Designing a minibinder against a Kordiimonas TIGR03982 family protein

The binder covered a mostly helical surface of a TIGR03982 family His-Xaa-Ser system protein from Kordiimonas, where exposed hydrophobic side chains lay among charged ones. Every structure and every effect on binding described here was computed, and none was measured.

Target sequence: MHFVSAHPKSAAAAFLALGIALGVGLQPAYRILLSGVTQDTYSKLMYDCDHSMRTHLVAKLAFAENASDQKLENLRAAEVGLLSCQDYDLYQKRLMQFGLNAEDLSRMRLVAFEERGQDLLDVVKEHEFRY

Starting binder, 85 residues: SMKEELIEEARELAEKVIEKAEERDDPEFGEKMRKTMEKIKEKLPDLSEDMLIDLTIAFKWIIKMIESGAEEAALKLAKYILKLM

Predicted structure:
């Protein structure tokens, strides 16, 4: 009697190969999904940090030009506003902990910059005419 | 004056961009960034106050890109800025 039974070693190898193939294919899909779902929050935090850095620069220069109690208060408020950049840094670090890499984050920064670009493009064109 | 302060702030951040780029373990990246940033520094007096503010903030973003390991993106942004000038 010749018994042809399931070959556990062959089945295990096939299951392992399927697991490896799914793992290799699922990781890029996971990164695409994660970046897509988190993009709006990333863009808002990037915008808030960028805005805070601009506000702080202007306040610092205004105080340096003509020190006053009001300008010092404005500078102190702008320094507190820079905490938004800590929120951005922490969110970026969390995204890296969840598996995004530097290239993923660079694409997300580019998208965030492009979302602002239509507003900034009008400002840049106005300044270029003054050249 | 406000403009002179803006020029000096932008120059200081450009030097910091160069310093951060040269700290990376990639001599070609550091050399290319230095060449780009030295050219940008030569043109700073020609820029308006608004453009100097924009540039200073762009340098801060370039530094963040370098620190996060996005060296190629940082260099492309610096070269794009130089092209606009």
């Amino acid at each position: 009697m010749h018994f042809v039974s399931a070959h556990p070693k062959s089945a295990a190898a096939a299951f392992l190969a399927l697991g490896i193939a799914l793992g290799v294919g699922l990781q890029p899909a996971y990164r695409i999904l994660l970046s897509g779902v988190t993009q709006d929050t990333y863009s808002k935090l990037m915008y808030d940090c960028d805005h805070s850095m601009r506000t702080h620069l202007v306040a610092k220069l205004a105080f340096a030009e003509n020190a006053s109690d009001q300008k010092l208060e404005n500078l102190r408020a702008a320094e507190v506003g820079l905490l938004s950049c800590q929120d951005y840094d922490l969110y970026q670090k969390r995204l890296m902990q969840f598996g995004l890499n530097a290239e993923d984050l660079s694409r997300m920064r580019l998208v965030a910059f492009e979302e602002r670009g239509q507003d900034l493009l009008d400002v840049v064109k106005e300044h270029e005419f003054r050249y | 004056s406000m403009k002179e302060e803006l020029i000096e702030e932008a120059r200081e951040l450009a030097e910091k961009v160069i310093e951060k780029a040269e700290e990376r373990d990639d001599p070609e990246f550091g050399e290319k960034m230095r060449k780009t940033m030295e050219k940008i520094k030569e043109k700073l007096p020609d820029l308006s106050e608004d453009m100097l503010i924009d540039l200073t903030i762009a340098f801060k973003w370039i530094i963040k890109m370098i620190e996060s390991g996005a060296e190629e993106a940082a260099l492309k942004l610096a070269k794009y800025i130089l092209k606009l000038m």

Each mutant was made from the best design so far and compared with it. All changes were in the binder.

1. D54S/I57D changed helix 3, where Asp54 formed a salt bridge with target Arg54 and Ile57 lay against target Met53 and Arg54. The pair was predicted to hurt binding severely, and no reliable complex emerged. Losing the bridge and putting a charge on a hydrophobic patch could both have contributed.

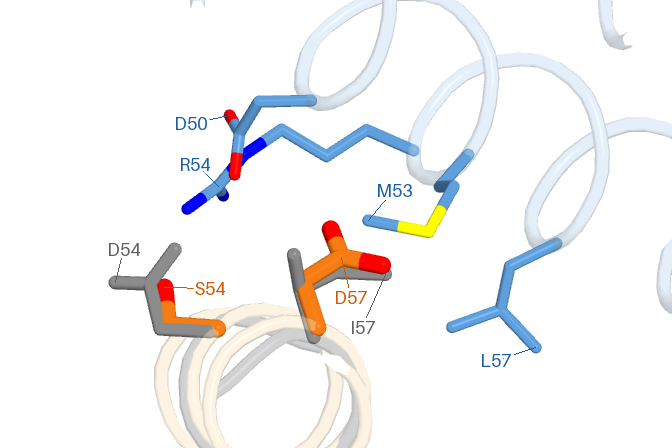
D54S/I57D laid onto the earlier pose near target Met53 and Arg54, with old side chains gray, new ones orange and target residues blue. Only one of the repeated predictions is pictured each time, with dashes for its possible hydrogen bonds; only those that persist from model to model count as bonds in the text.

2. In D46E/A73L, Asp46 had no lasting target contact and Ala73 grazed target Ser106. The modelled complex was less stable. Glu46 stayed off the target while Leu73 settled against Ser106, perhaps a poor polar partner for leucine.

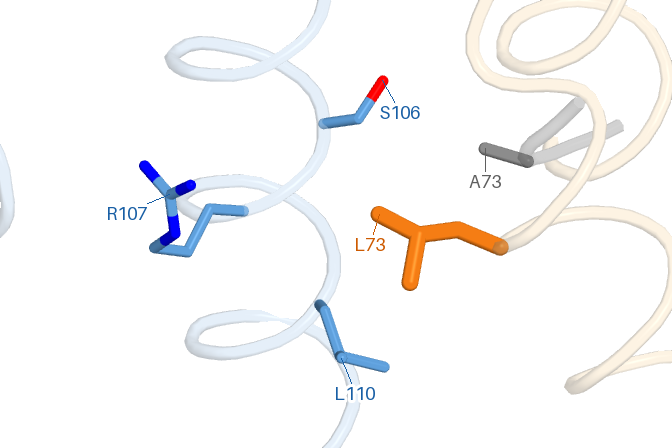
A73L beside target Ser106, Arg107 and Leu110.

3. T56I/A70Y replaced Thr56, which rested on target Leu57, and loop residue Ala70, which brushed target Ala102, Ser106 and Arg109. The mutant was expected to bind less tightly. Ile56 kept Leu57 and Tyr70 reached target Ala102, Leu105 and Arg109, but the binder moved and its Glu9 left Leu57. The added bulk may have unseated it.

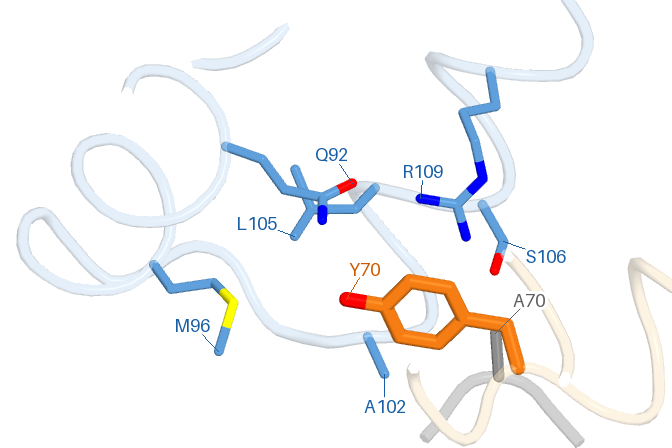
A70Y among target Ala102, Leu105, Ser106 and Arg109.

4. D46W/I53V changed Asp46, away from the interface, and Ile53, which touched target Leu57. Predicted binding was judged far worse. Trp46 found no partner, and Val53 met target Arg54 and Val58 instead of Leu57. Despite new contacts elsewhere, binder Glu9 lost its salt bridge to target Lys60. The shorter valine possibly covered Leu57 less well.

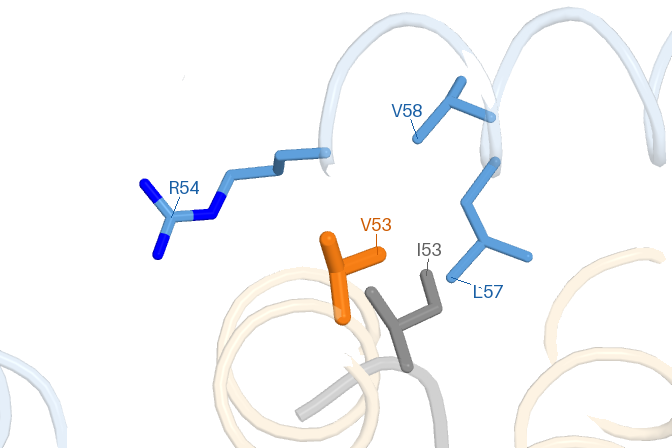
I53V with target Arg54, Leu57 and Val58.

5. E9I/D46N changed Asp46 along with Glu9 in helix 1, which lay on target Leu57 and paired with target Lys60. Engagement with the target was predicted to fade. The binder shifted, Ile9 turned to target Leu61 and Asn46 made no steady contact. The lost salt bridge may have mattered, although the change at 46 could not be excluded.

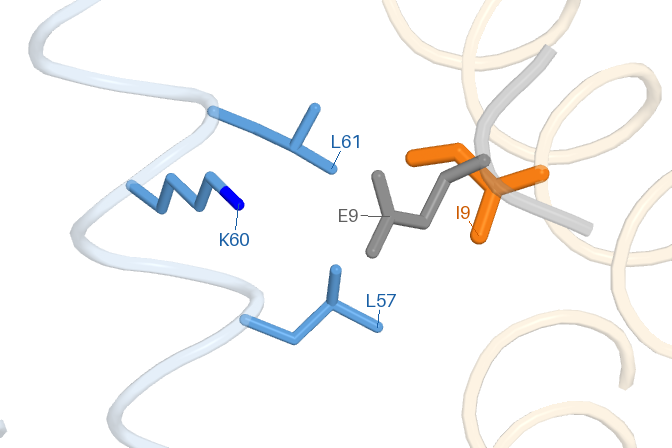
E9I with target Leu57, Lys60 and Leu61.

6. L6A/E9A shortened Leu6, which sat on target Leu61, and Glu9, the partner of target Leu57 and Lys60. The binder's modelled hold tightened, and this became the best design so far. Both alanines only skimmed the target, but binder Met2 gained contact with target Ala62 and a backbone hydrogen bond to target Glu65. Smaller side chains probably let helix 1 settle closer, outweighing the lost bridge.

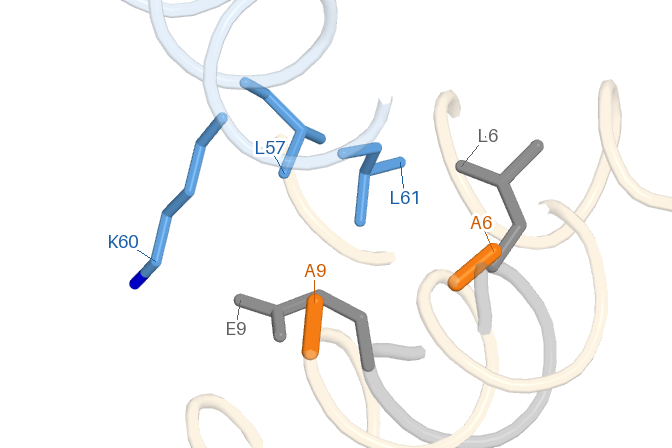
L6A/E9A facing target Leu57, Lys60 and Leu61.

7. D54N/I81T changed Asp54, paired with target Arg54, and Ile81, which had no steady partner. The pair made little difference to predicted binding and was not kept. Asn54 hydrogen-bonded to Arg54 and Thr81 stayed clear, suggesting that a neutral polar partner could satisfy the arginine.

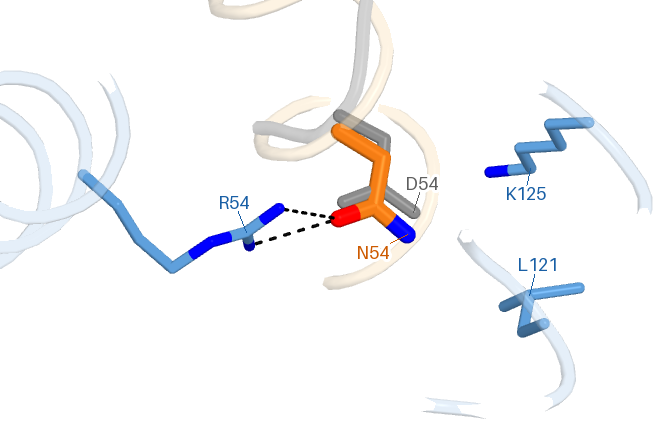
D54N with target Arg54, Leu121 and Lys125.

8. W61I/A73L changed Ala73, by then off the target, and Trp61, which lay against target Met46, Asp50, Met53 and Tyr88 and hydrogen-bonded to Asp50. The computed complex was much less stable. Ile61 touched target Met46 and Arg109, and Leu73 met target Ser106 and Arg107. The binder slid, and helix 3 gave up contacts with target Met53 and Leu57. Isoleucine lacks the indole's broad face and hydrogen-bond donor, a likely cause, though Leu73 was also suspect.

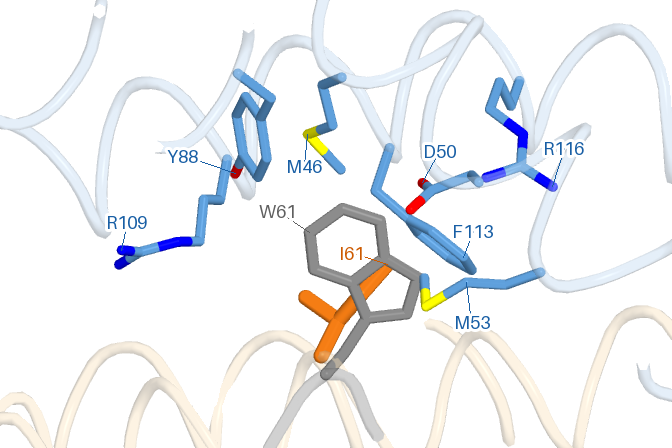
W61I with target Met46, Asp50, Met53, Tyr88 and Arg109.

9. M2K/L77S replaced Leu77, which had no regular contact, and Met2, which touched target Leu61, Ala62 and Glu65 and bonded to Glu65 through its backbone. The mutant was expected to bind about as tightly and was set aside. In a shifted complex, Lys2 retained only its packing on Glu65, and Ser77 grazed target Glu128. Methionine therefore seemed dispensable here.

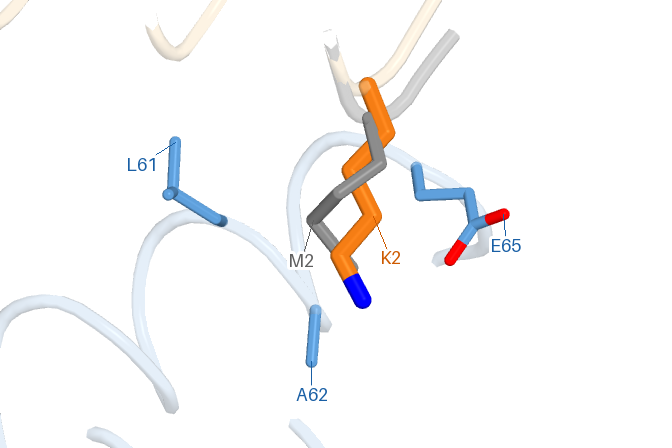
M2K beside target Leu61, Ala62 and Glu65.

10. M2D/A9E changed the same Met2 and Ala9, which skimmed target Leu57 and Leu61. Predicted binding was judged equivalent, and neither change was carried forward. Glu9 regained Leu57 and the salt bridge to target Lys60, while Asp2 sat against the like-charged target Glu65. Attraction and repulsion may have cancelled.

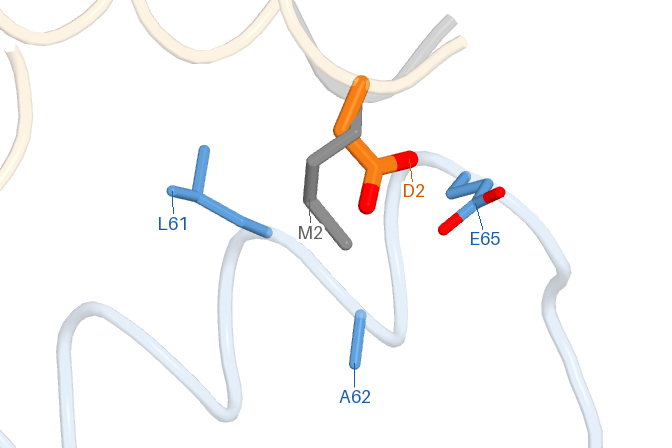
M2D beside target Leu61, Ala62 and Glu65.

11. D54N/W61M changed the partner of target Arg54 and the tryptophan spanning target Met46, Asp50, Met53 and Tyr88. Modelled engagement fell sharply, leaving no dependable placement. Since Asn54 had been tolerated in mutant 7, losing the tryptophan was the likelier cause. Flexible methionine supplies neither its ring nor its hydrogen bond.

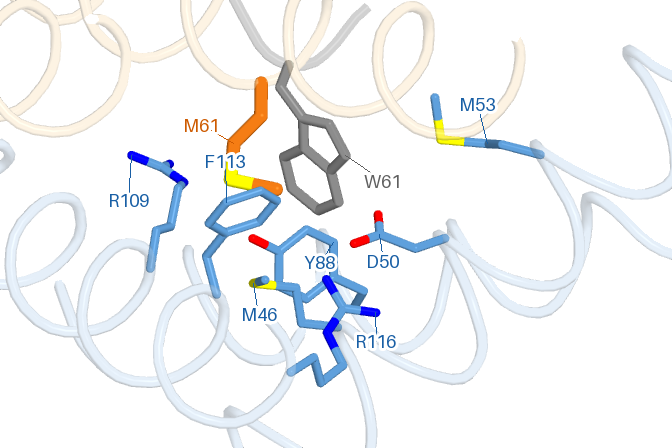
W61M with target Met46, Asp50, Met53 and Tyr88.

12. M65Y/S68P replaced Met65, which lay on target Arg109, and Ser68, lightly touching target Gln92, Met96, Ala102 and Arg109. The predicted hold loosened greatly. The binder moved, with Tyr65 against target Ser106 and Arg109 and Pro68 just reaching Ala102. Proline may have distorted the end of helix 3, or tyrosine may have been too bulky.

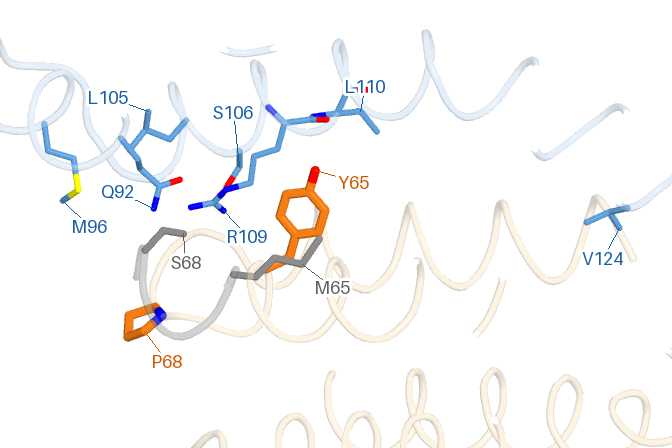
M65Y/S68P near target Gln92, Met96, Ser106 and Arg109.

13. I57K/K60Y changed Ile57, seated on target Met53, Arg54 and Leu57, and Lys60, which also touched Met53. The pair was computed to harm binding badly, and the binder had no convincing position. Lys57 would bring positive charge to a hydrophobic patch beside an arginine, while Tyr60 might crowd Met53.

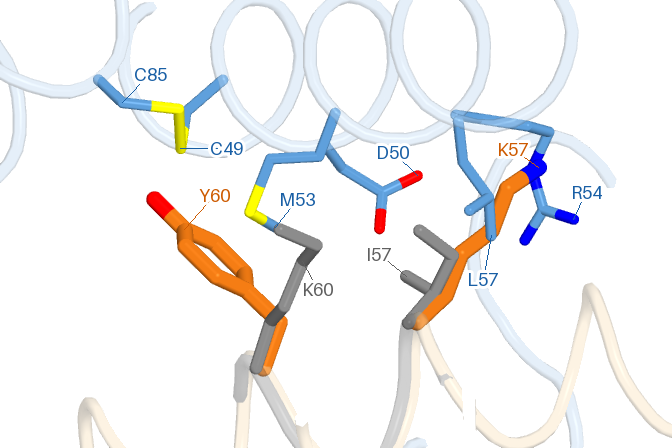
I57K/K60Y laid onto the earlier pose near target Met53, Arg54 and Leu57.

14. In E5S/A6H, Glu5 had rested on target Ala64 and Ala6 had grazed target Leu61. The complex was predicted to be far less stable. His6 pressed on Leu61, Ser5 only brushed target Leu61 and Glu65, and the displaced binder lost the backbone bond from its Met2 to Glu65. This fitted the idea that bulk at 6 held helix 1 away.

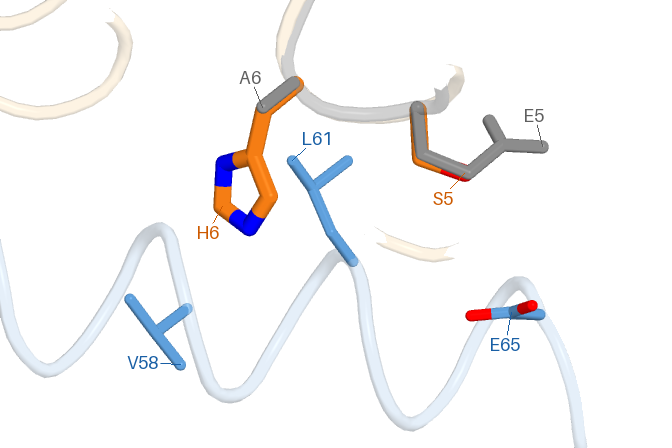
E5S/A6H with target Val58, Leu61 and Glu65, the old binder laid onto the new pose.

15. M2V/L77N changed Met2, on target Leu61, Ala62 and Glu65, and Leu77, which had no steady partner. The mutant was expected to bind far less tightly, and its placement was uncertain. Both positions had accepted other residues, so the contacts did not explain this.

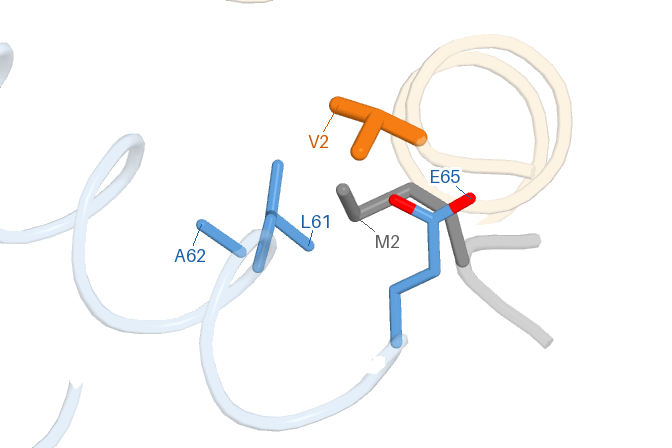
M2V beside target Leu61, Ala62 and Glu65.

16. A6L/I57N changed Ala6, near target Leu61, and Ile57, on target Met53, Arg54 and Leu57. Computed binding was judged much worse, with no trustworthy complex. Leu6 had been compatible with the starting interface, which pointed to polar Asn57 as the larger problem.

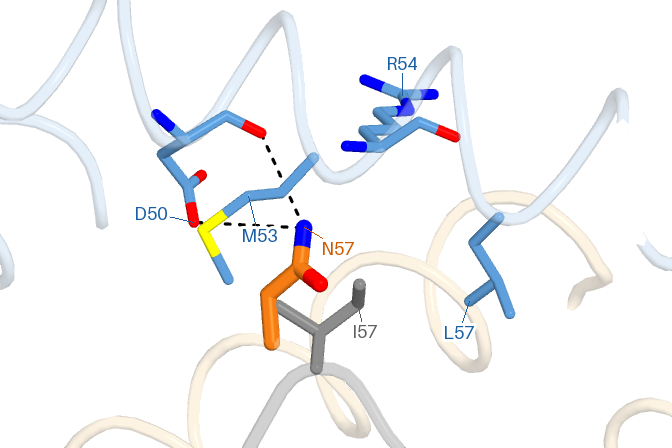
I57N with target Asp50, Met53, Arg54 and Leu57.

17. M2N/S68L changed Met2, at target Leu61, Ala62 and Glu65, and Ser68, close to target Gln92, Met96, Ala102 and Arg109. Predicted engagement dropped steeply, and no clear binding mode remained. Position 2 had tolerated polar residues, so crowding by Leu68 was the more plausible explanation.

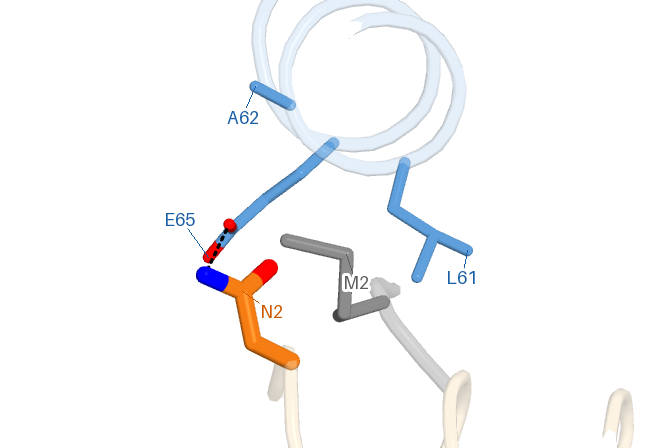
M2N beside target Leu61, Ala62 and Glu65.

18. S1A/I53K replaced Ser1, which brushed target Glu65, and Ile53, which lay across target Leu57, Val58 and Leu61. The modelled hold loosened drastically, and the binder could not be placed reliably. Burying a lysine among these hydrophobic residues was probably the main cost.

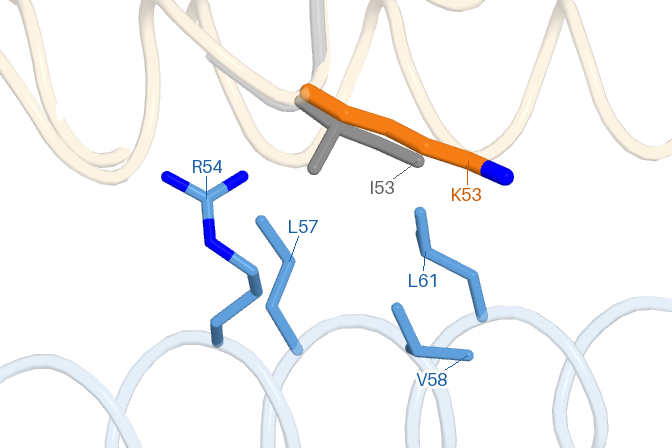
I53K laid onto the earlier pose near target Leu57, Val58 and Leu61.

19. A9E/Y80H changed Ala9, just touching target Leu57 and Leu61, and Tyr80 in helix 4, which had no steady contact. The pair was predicted to help binding and was kept. Glu9 again lay on Leu57 and formed its salt bridge with target Lys60, this time with Met2 in place, and His80 met target Leu121. Either change, or both, could have supplied the gain.

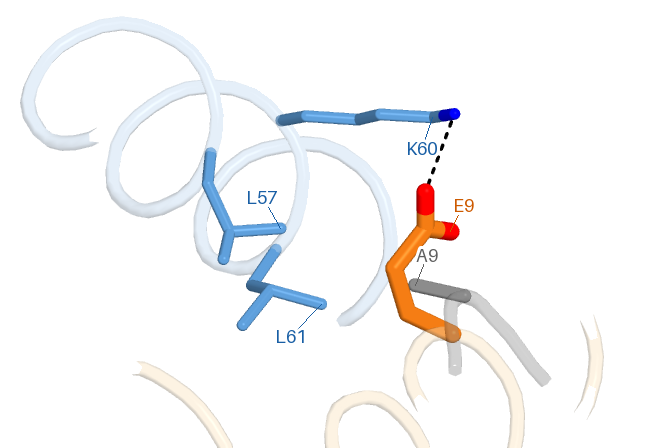
A9E with target Leu57, Lys60 and Leu61.

Mutant 19 was the best design overall. It differed from the start only by L6A/Y80H, since Glu9 had been restored, yet its predicted binding was far better and its interface was modelled with confidence.

Final binder: SMKEEAIEEARELAEKVIEKAEERDDPEFGEKMRKTMEKIKEKLPDLSEDMLIDLTIAFKWIIKMIESGAEEAALKLAKHILKLM

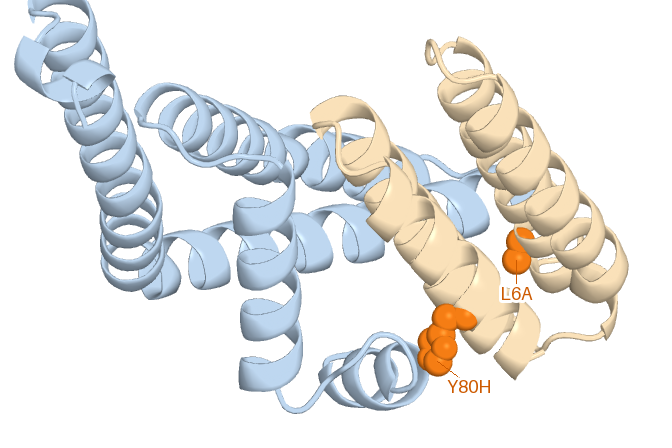
The final complex, with the target pale blue, the binder pale orange and side chains differing from the start as orange spheres.

The predictions favored an interface carried by binder helix 3. It called for tryptophan at 61, covering target Met46, Met53 and Tyr88 and hydrogen-bonding to target Asp50, and for isoleucines at 53 and 57 on the strip formed by target Met53, Leu57 and Leu61. Aspartate or asparagine at 54 suited target Arg54. Binder Lys64 paired with target Asp89 throughout the starting and final interfaces, though it was never varied.

At the edges, the predictions favored a small residue at binder position 6, apparently letting the start of helix 1 reach target Glu65, and were compatible with glutamate at 9 opposite target Lys60. Binder Leu77, His80 and Leu84 extended the final interface to target Leu120 and Leu121. With the caution that changes always came in pairs, the predictions argued against replacing binder Trp61, putting polar or charged residues at 53 or 57, placing proline at 68, and adding bulk at 65, 68, 70 or 73.